Nanobody variants against a DksA C4-type domain-containing protein

Target, a DksA C4-type domain-containing protein or one domain of it: MMSELEQLKEDICMKSFGRSRNLALAAGQCVKCGTYDLDFRDEPSQREYKLTVWCQSCQDDFFGLGSDGEIAWEEDED

Starting nanobody, numbered sequentially along the chain: QVQLVESGGGSVQPGESLRLSCQASGRLSSIDLVAWYRQAPGKQRELVARINAGGSPLYGDSAWGRFTISRDNTRNTVYLQMTSLNVEDTAVYYCNGQRVILGRYNSVEEYWGRGTQVTVSS

Predicted starting complex, target first:
């Protein structure tokens, strides 16, 4: 039986993204965008997937990072 | 139903490499996630690596940077290439498969191999 915390995580993912967290984990999928492209650039990003079930791109978007892992949220160039 | 059979285990010296194979009795392409776990005596089973149907890998903490998992659906086989082995890598390595079944009620089927022994000793 799923713990109360795990059920909460499942409910949030279903509500926020329309996708089951538990099934995404079982299939090796990003729960947010649904991609199966789960190549991570470093160990911290891989560890983050184990927690959030987000691919590299979804993590970068949330944390304001560019594709190289550098902070991109100020983006001085145009 | 689906059987997973590991091979490639053996005894090696520290610093050497081994390649483990996990062969599926059915179509590997029907298995959504294939993983390698290991268990040393007196320790809990831990994830070493897993690979999804798209070929994207995910590694456990002890494997990052040293091991490579790959999937060959035409040969129905998943490989674990282990390099820079040390004595802490001594364990029984198990192949695991997960298949997502979608329907009226979604479920996950799980399959385990019997394991292959890897021993690293000087």
């Amino acid at each position: 039986m799923m713990s109360e915390l795990e059920q909460l995580k499942e409910d949030i993912c279903m509500k926020s993204f329309g996708r089951s967290r538990n099934l995404a984990l079982a299939a090796g999928q990003c729960v947010k965008c649904g991609t199966y492209d789960l190549d991570f650039r470093d160990e911290p990003s891989q560890r983050e997937y184990k927690l959030t079930v987000w691919c590299q791109s979804c993590q970068d978007d949330f944390f304001g990072l560019g594709s190289d892992g550098e902070i991109a949220w100020e983006e001085d160039e145009d | 139903q689906v059987q997973l059979v590991e091979s490639g285990g053996g005894s090696v010296q520290p610093g050497e490499s081994l390649r483990l194979s996990c062969q599926a009795s059915g179509r590997l392409s029907s298995i959504d996630l294939v993983a390698w776990y290991r268990q040393a005596p007196g320790k809990q089973r831990e994830l070493v690596a897993r690979i999804n149907a798209g070929g994207s890998p995910l590694y456990g903490d002890s494997a990052w940077g040293r091991f490579t998992i790959s999937r060959d659906n035409t040969r129905n086989t998943v490989y674990l290439q282990m390099t820079s082995l040390n004595v802490e890598d001594t364990a029984v390595y198990y192949c695991n498969g997960q298949r997502v079944i979608l329907g009226r009620y979604n479920s996950v089927e799980e399959y385990w191999g019997r394991g292959t022994q890897v021993t690293v000793s000087s």

All structures and binding effects here were computed by a model, and experiments might show something different.

The first variant changed L to M at position 33, N to S at position 52 and Y to L at position 59. In the starting design, which served as the template, CDR1 residue L33 lay against target A26. In CDR2, N52 rested on target G28 and hydrogen-bonded to the backbone of G28 and Y36, while the backbone of Y59 bonded to target Q46 and K50. The variant was predicted to bind far more weakly and was discarded. The model could not place it reliably. The shorter serine may have failed to reach asparagine's partners, but any of the mutations could have been responsible.

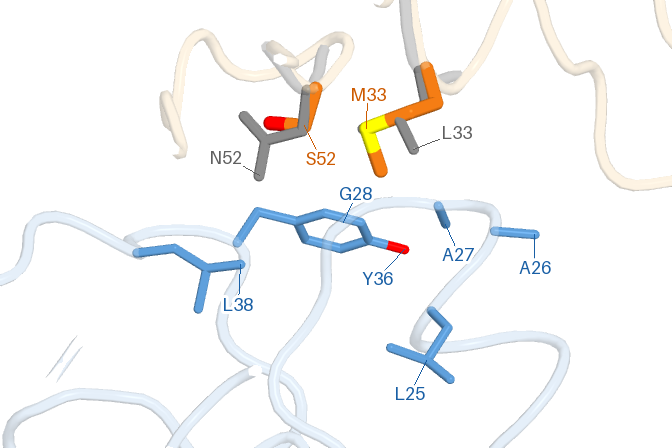
N52S and L33M overlaid on the template's pose near target L25 to G28, Y36 and L38, with old side chains gray, new ones orange and target residues blue. The close-ups each come from a single predicted structure, whose polar contacts are dashed; the discussion ignores those that don't recur across predictions.

The next mutation was Y to F at position 59, the residue whose backbone bonded to target Q46 and K50. Predicted affinity increased, and this variant became the template. F59 kept those bonds, which do not involve the tyrosine hydroxyl, and binder Q98 gained a contact with target A26. The contacts did not explain why removing the hydroxyl helped.

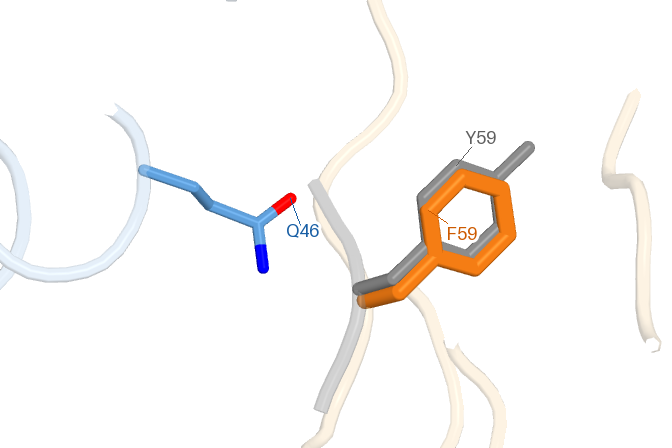
Y59F beside target Q46.

Another variant combined L to K at position 33, P to S at position 57 and S to T at position 107. L33 had touched target A26, whereas P57 in CDR2 only grazed target L38, D39 and Q46, and S107 in CDR3 brushed target L23. By the model, this variant was much less likely to bind, and it was dropped. No dependable binding geometry emerged. A charged lysine beside a small nonpolar residue could have been costly, as could losing proline's rigidity.

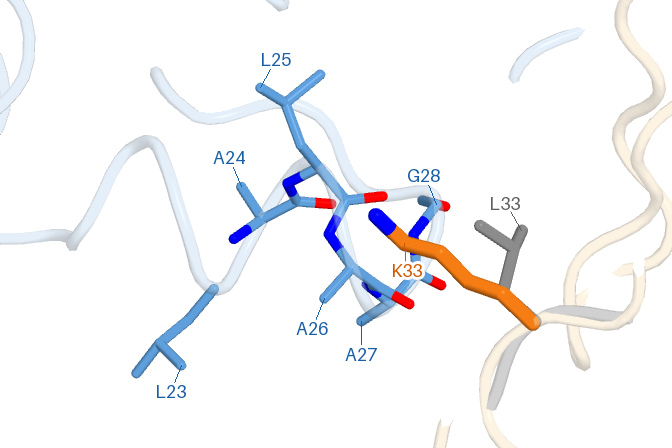
L33K superimposed on the template's pose, with target L23 to G28.

S to T at position 107 was then tested alone, at the site of that faint contact with target L23. Predicted affinity was essentially unchanged, so the template stayed. T107 made no lasting contact with the target. This suggested that the preceding loss had come mainly from position 33, position 57 or both.

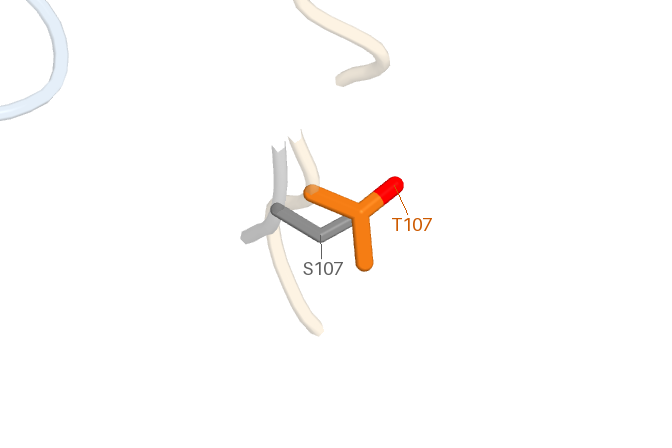
S107T, with no target residue near enough to be drawn.

Next came L to V at position 58, F to S at position 59 and V to T at position 108. L58 in CDR2 had nestled against Q46, Y49 and K50 on a target helix, F59 had bonded to that helix through its backbone, and V108 in CDR3 had touched target A26. The combination was predicted to weaken binding sharply and was set aside. Its position on the target was uncertain. Each mutation reduced nonpolar surface, a plausible cause, though their effects could not be separated.

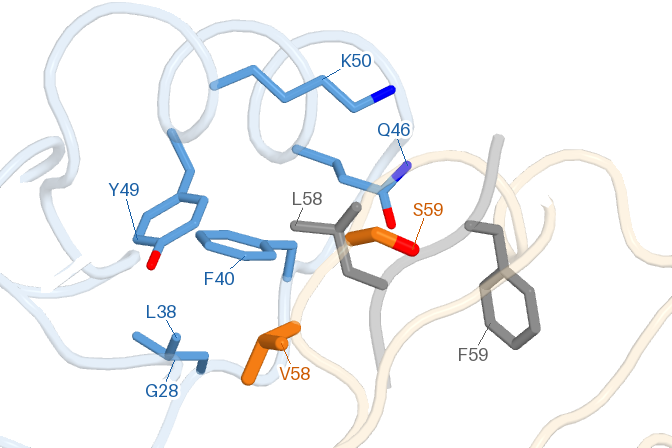
L58V and F59S laid over the template's pose, with target G28, L38, F40, Q46, Y49 and K50.

In CDR3, N to F at position 106 replaced a residue that leaned on target L23. The variant was expected to be a stronger binder and became the template. F106 reached both N22 and L23 of the target, and binder L102 also settled against L23. Binder D32 lost its contact with target A27, and Q98 and V108 lost theirs with A26. Better coverage of the target leucine by nonpolar side chains probably outweighed those losses.

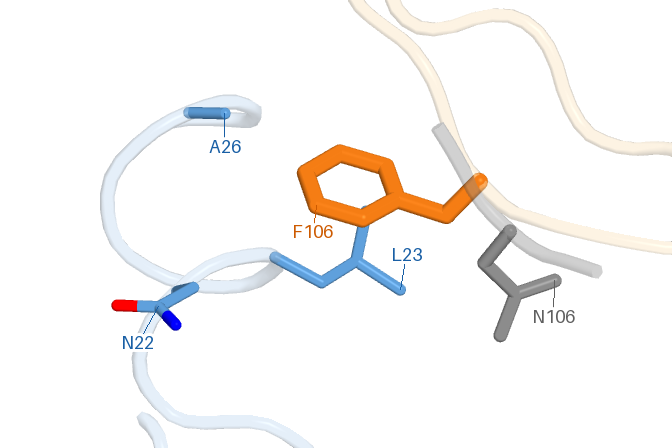
N106F with target N22, L23 and A26.

The following variant carried A to K at position 53, S to K at position 56 and L to Y at position 102. In CDR2, A53 had made no regular contact, while S56 touched target L38 and hydrogen-bonded to D39 and the backbone of Y36 and L38. L102 in CDR3 had rested on target L23. Predicted binding stayed about level, and the mutations were not kept. K53 skimmed target Y36, and Y102 still met L23. K56 lay along target D37, L38 and D39, forming salt bridges with the aspartates. Lysine suited this acidic loop, but the salt bridges may only have compensated for serine's lost hydrogen bonds.

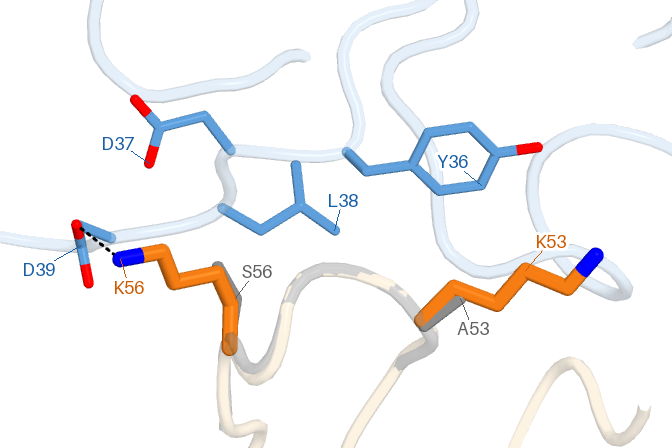
S56K and A53K near target Y36, D37, L38 and D39.

L to T at position 33 altered a residue that, in this template, touched target A26 and A27. Predicted affinity decreased, and the template was retained. T33 hydrogen-bonded to the backbone of A26 and stayed against A27, which binder D32 also touched again. Binder R50 in CDR2 gained hydrogen bonds to target Y49 and the backbone of L25. However, binder L102 lost target L23, and F106 lost N22. The new polar contacts may have come at the expense of the CDR3 fit that accompanied F106.

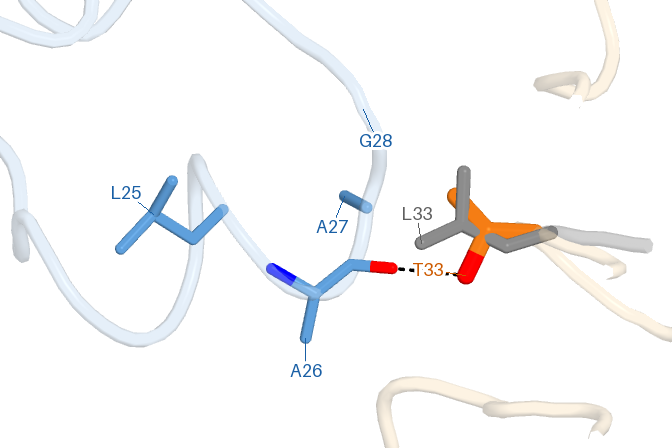
L33T with target L25, A26, A27 and G28.

L to T at position 33 was then combined with S to K at position 56 and F to N at position 106. L33 had touched target A26 and A27, S56 had bonded to the loop from Y36 to D39, and F106 had covered N22 and L23. Together, the mutations were predicted to strengthen binding, and all were carried forward. T33 again bonded to the backbone of target A26, the same D32 and R50 contacts appeared, and L102 again loosened from L23. K56 lay along target D37 to D39 with a salt bridge to D39, and N106 touched L23. Threonine may have fitted better with the smaller asparagine at 106 or with lysine at 56. Whatever the cause, the earlier single mutations had been a poor guide to the combination.

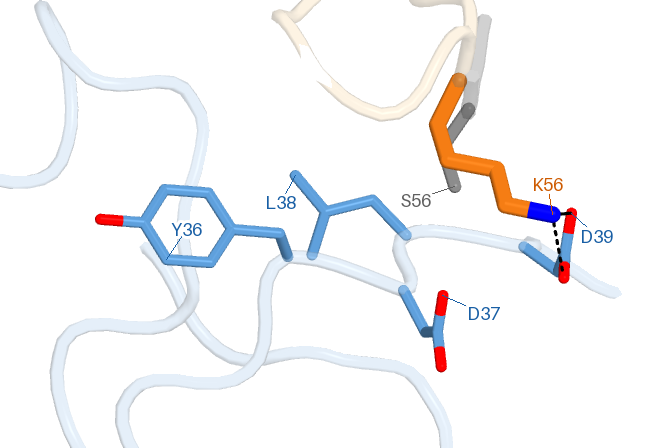
S56K alongside target Y36, D37, L38 and D39.

The next variant introduced G to V at position 54, Q to V at position 98 and L to Y at position 102. G54 in CDR2 had no consistent partner. In CDR3, Q98 touched target A26 in this template, and L102 only just reached target L23. The model rated the variant more likely to bind, making it the new template. V54 rested on target Y36, both Y102 and binder V100 met L23, and V98 only grazed A26. Binder R50 lost its bond to target Y49, V108 left A26, and framework residue D61 lost its salt bridge to target K50. Added nonpolar contact at Y36 and L23 was a likely reason for the gain, although no single mutation could be credited.

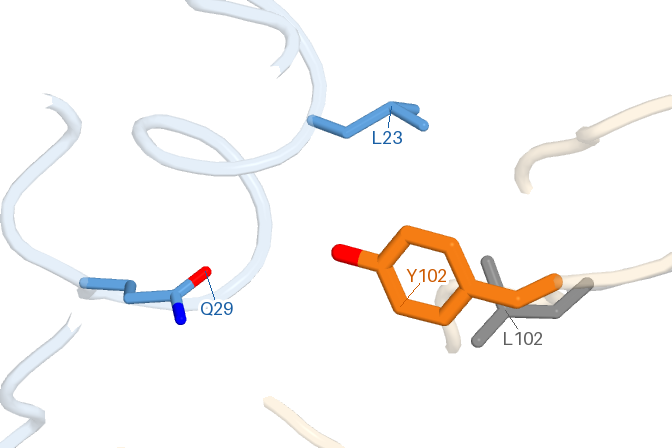
L102Y with target L23 and Q29.

R to Y at position 50 replaced the binder arginine that hydrogen-bonded to the backbone of target L25. This variant was expected to be a weaker binder and was not adopted. Y50 preserved the bond and added contact with target G28, and the salt bridge from binder D61 to target K50 returned, but binder V100 lost A26. The rigid ring may have disturbed the neighboring fit, or arginine's charge may have suited this acidic target better.

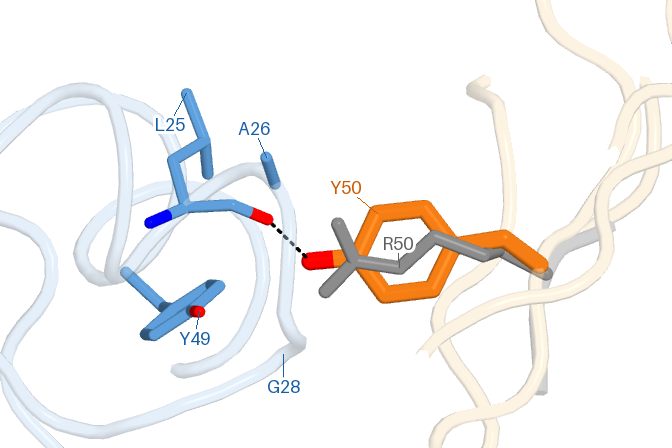
R50Y near target L25, A26, G28 and Y49.

A further variant made N to S at position 52, K to Y at position 56 and V to F at position 100. N52 had bonded to the backbone of target G28 and Y36, K56 had paired with target D37 and D39, and V100 in CDR3 had sat against target L23, A26 and A27. Predicted affinity fell steeply, and the template stood. The model found no convincing way to seat this variant. Serine at 52 had also been in the first variant, which cast suspicion on it, but the larger rings at 56 and 100 might equally have crowded the interface.

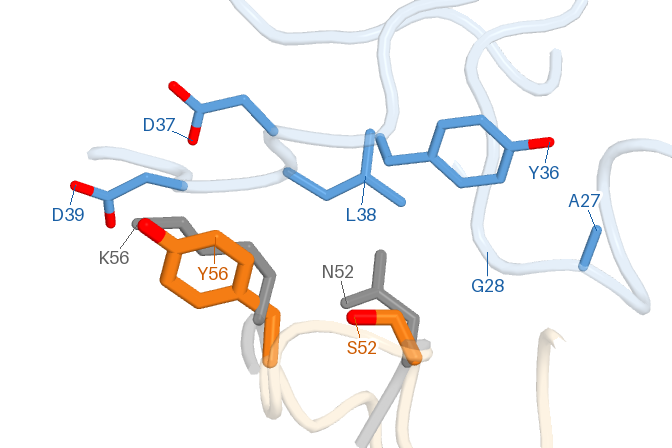
K56Y and N52S with target A27, G28 and Y36 to D39.

V to M at position 54 lengthened the side chain resting on target Y36. It made little difference to predicted binding, and valine was kept. M54 touched D37 as well as Y36, and the salt bridge from binder D61 to target K50 reappeared. Valine apparently already supplied whatever useful contact this site offered.

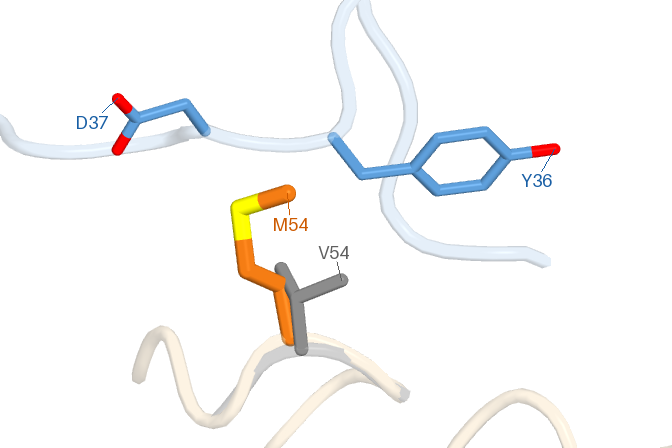
V54M beside target Y36 and D37.

L to K at position 58 changed the residue set against target Q46, Y49 and K50. The variant was predicted to be a far weaker binder and was rejected. It could not be positioned with confidence, and here a single mutation was responsible. Lysine probably fitted poorly where leucine's branched nonpolar surface had met Y49, and it would have brought a positive charge close to target K50.

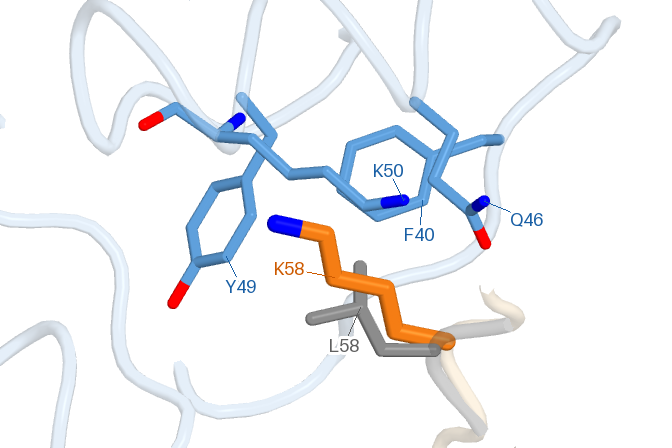
L58K overlaid on the template's pose, with target F40, Q46, Y49 and K50.

K to S at position 56 restored the starting residue in place of the lysine that touched target L38 and formed salt bridges with D37 and D39. Predicted affinity held roughly steady, and lysine remained in the template. S56 touched L38 and recovered its bonds to the backbone of Y36 and L38, while binder D61 again paired with target K50. The two ways of holding this loop appeared about equivalent.

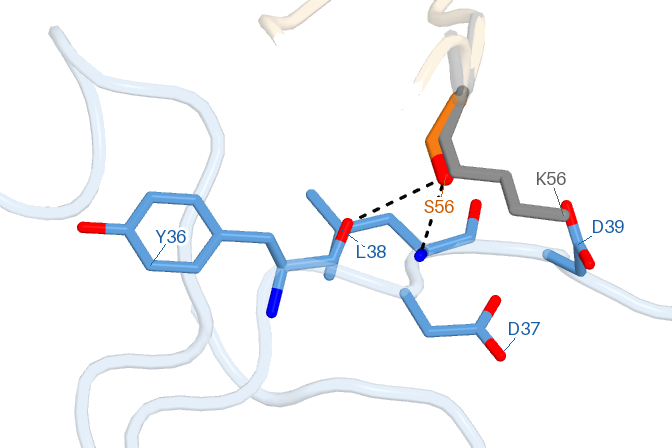
K56S with target Y36, D37, L38 and D39.

N to Q at position 106 extended the amide side chain that touched target L23. The variant was about as likely to bind as the template, by the model, and was not taken forward. Q106 kept that contact and gained nothing, suggesting that the amide's exact reach mattered little.

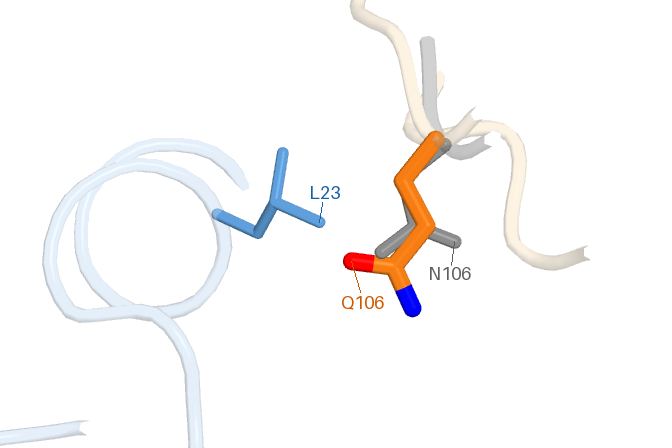
N106Q beside target L23.

The best design overall was the template established by the mutations at positions 54, 98 and 102. It differed from the start by T33, V54, K56, F59, V98 and Y102, had a confidently modelled interface and was predicted to bind far more strongly.

Final sequence: QVQLVESGGGSVQPGESLRLSCQASGRLSSIDTVAWYRQAPGKQRELVARINAVGKPLFGDSAWGRFTISRDNTRNTVYLQMTSLNVEDTAVYYCNGVRVIYGRYNSVEEYWGRGTQVTVSS

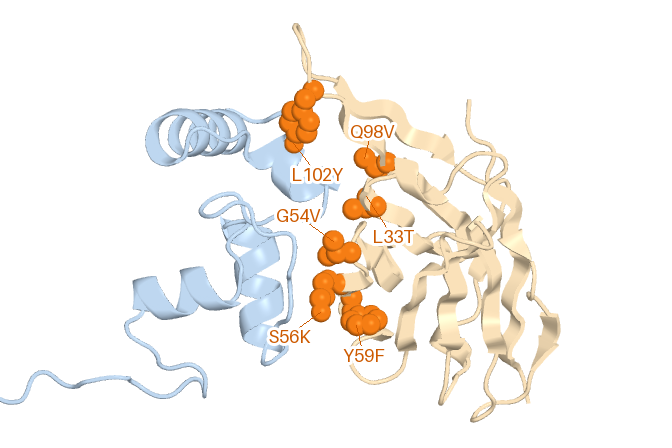
The whole final complex, with the target pale blue, the binder pale orange and side chains that differ from the start as orange spheres.

For this target, the predictions favored nonpolar contact on its helices together with hydrogen bonds to its exposed backbone. The clearest preference was for leucine at binder position 58, against target Q46, Y49 and K50. Phenylalanine was preferred to tyrosine at 59, whose backbone bonded to the same helix. Framework W64 lay against target D42, E43 and Q46 but was never varied, nor was D61, which sat near the like charge of E43.

Around target L23 to G28, the favored design used V100 and Y102 for nonpolar contact, and T33, R50 and N52 for backbone bonds, with N52 also reaching target Y36. Threonine at 33 was favored only in combination, so it is best judged together with positions 56 and 106. Valine or methionine served at 54 beside target Y36, lysine or serine at 56 on the acidic loop, and asparagine or glutamine at 106 beside L23.

The predictions argued against lysine at 58 and tyrosine at 50. They also cautioned against serine at 52, methionine or lysine at 33, and stripping nonpolar bulk from 58 and 59, although these were tested only alongside other mutations. Extra salt bridges and hydrogen bonds did not reliably raise predicted affinity, particularly when nonpolar contact near target L23 and A26 was lost with them.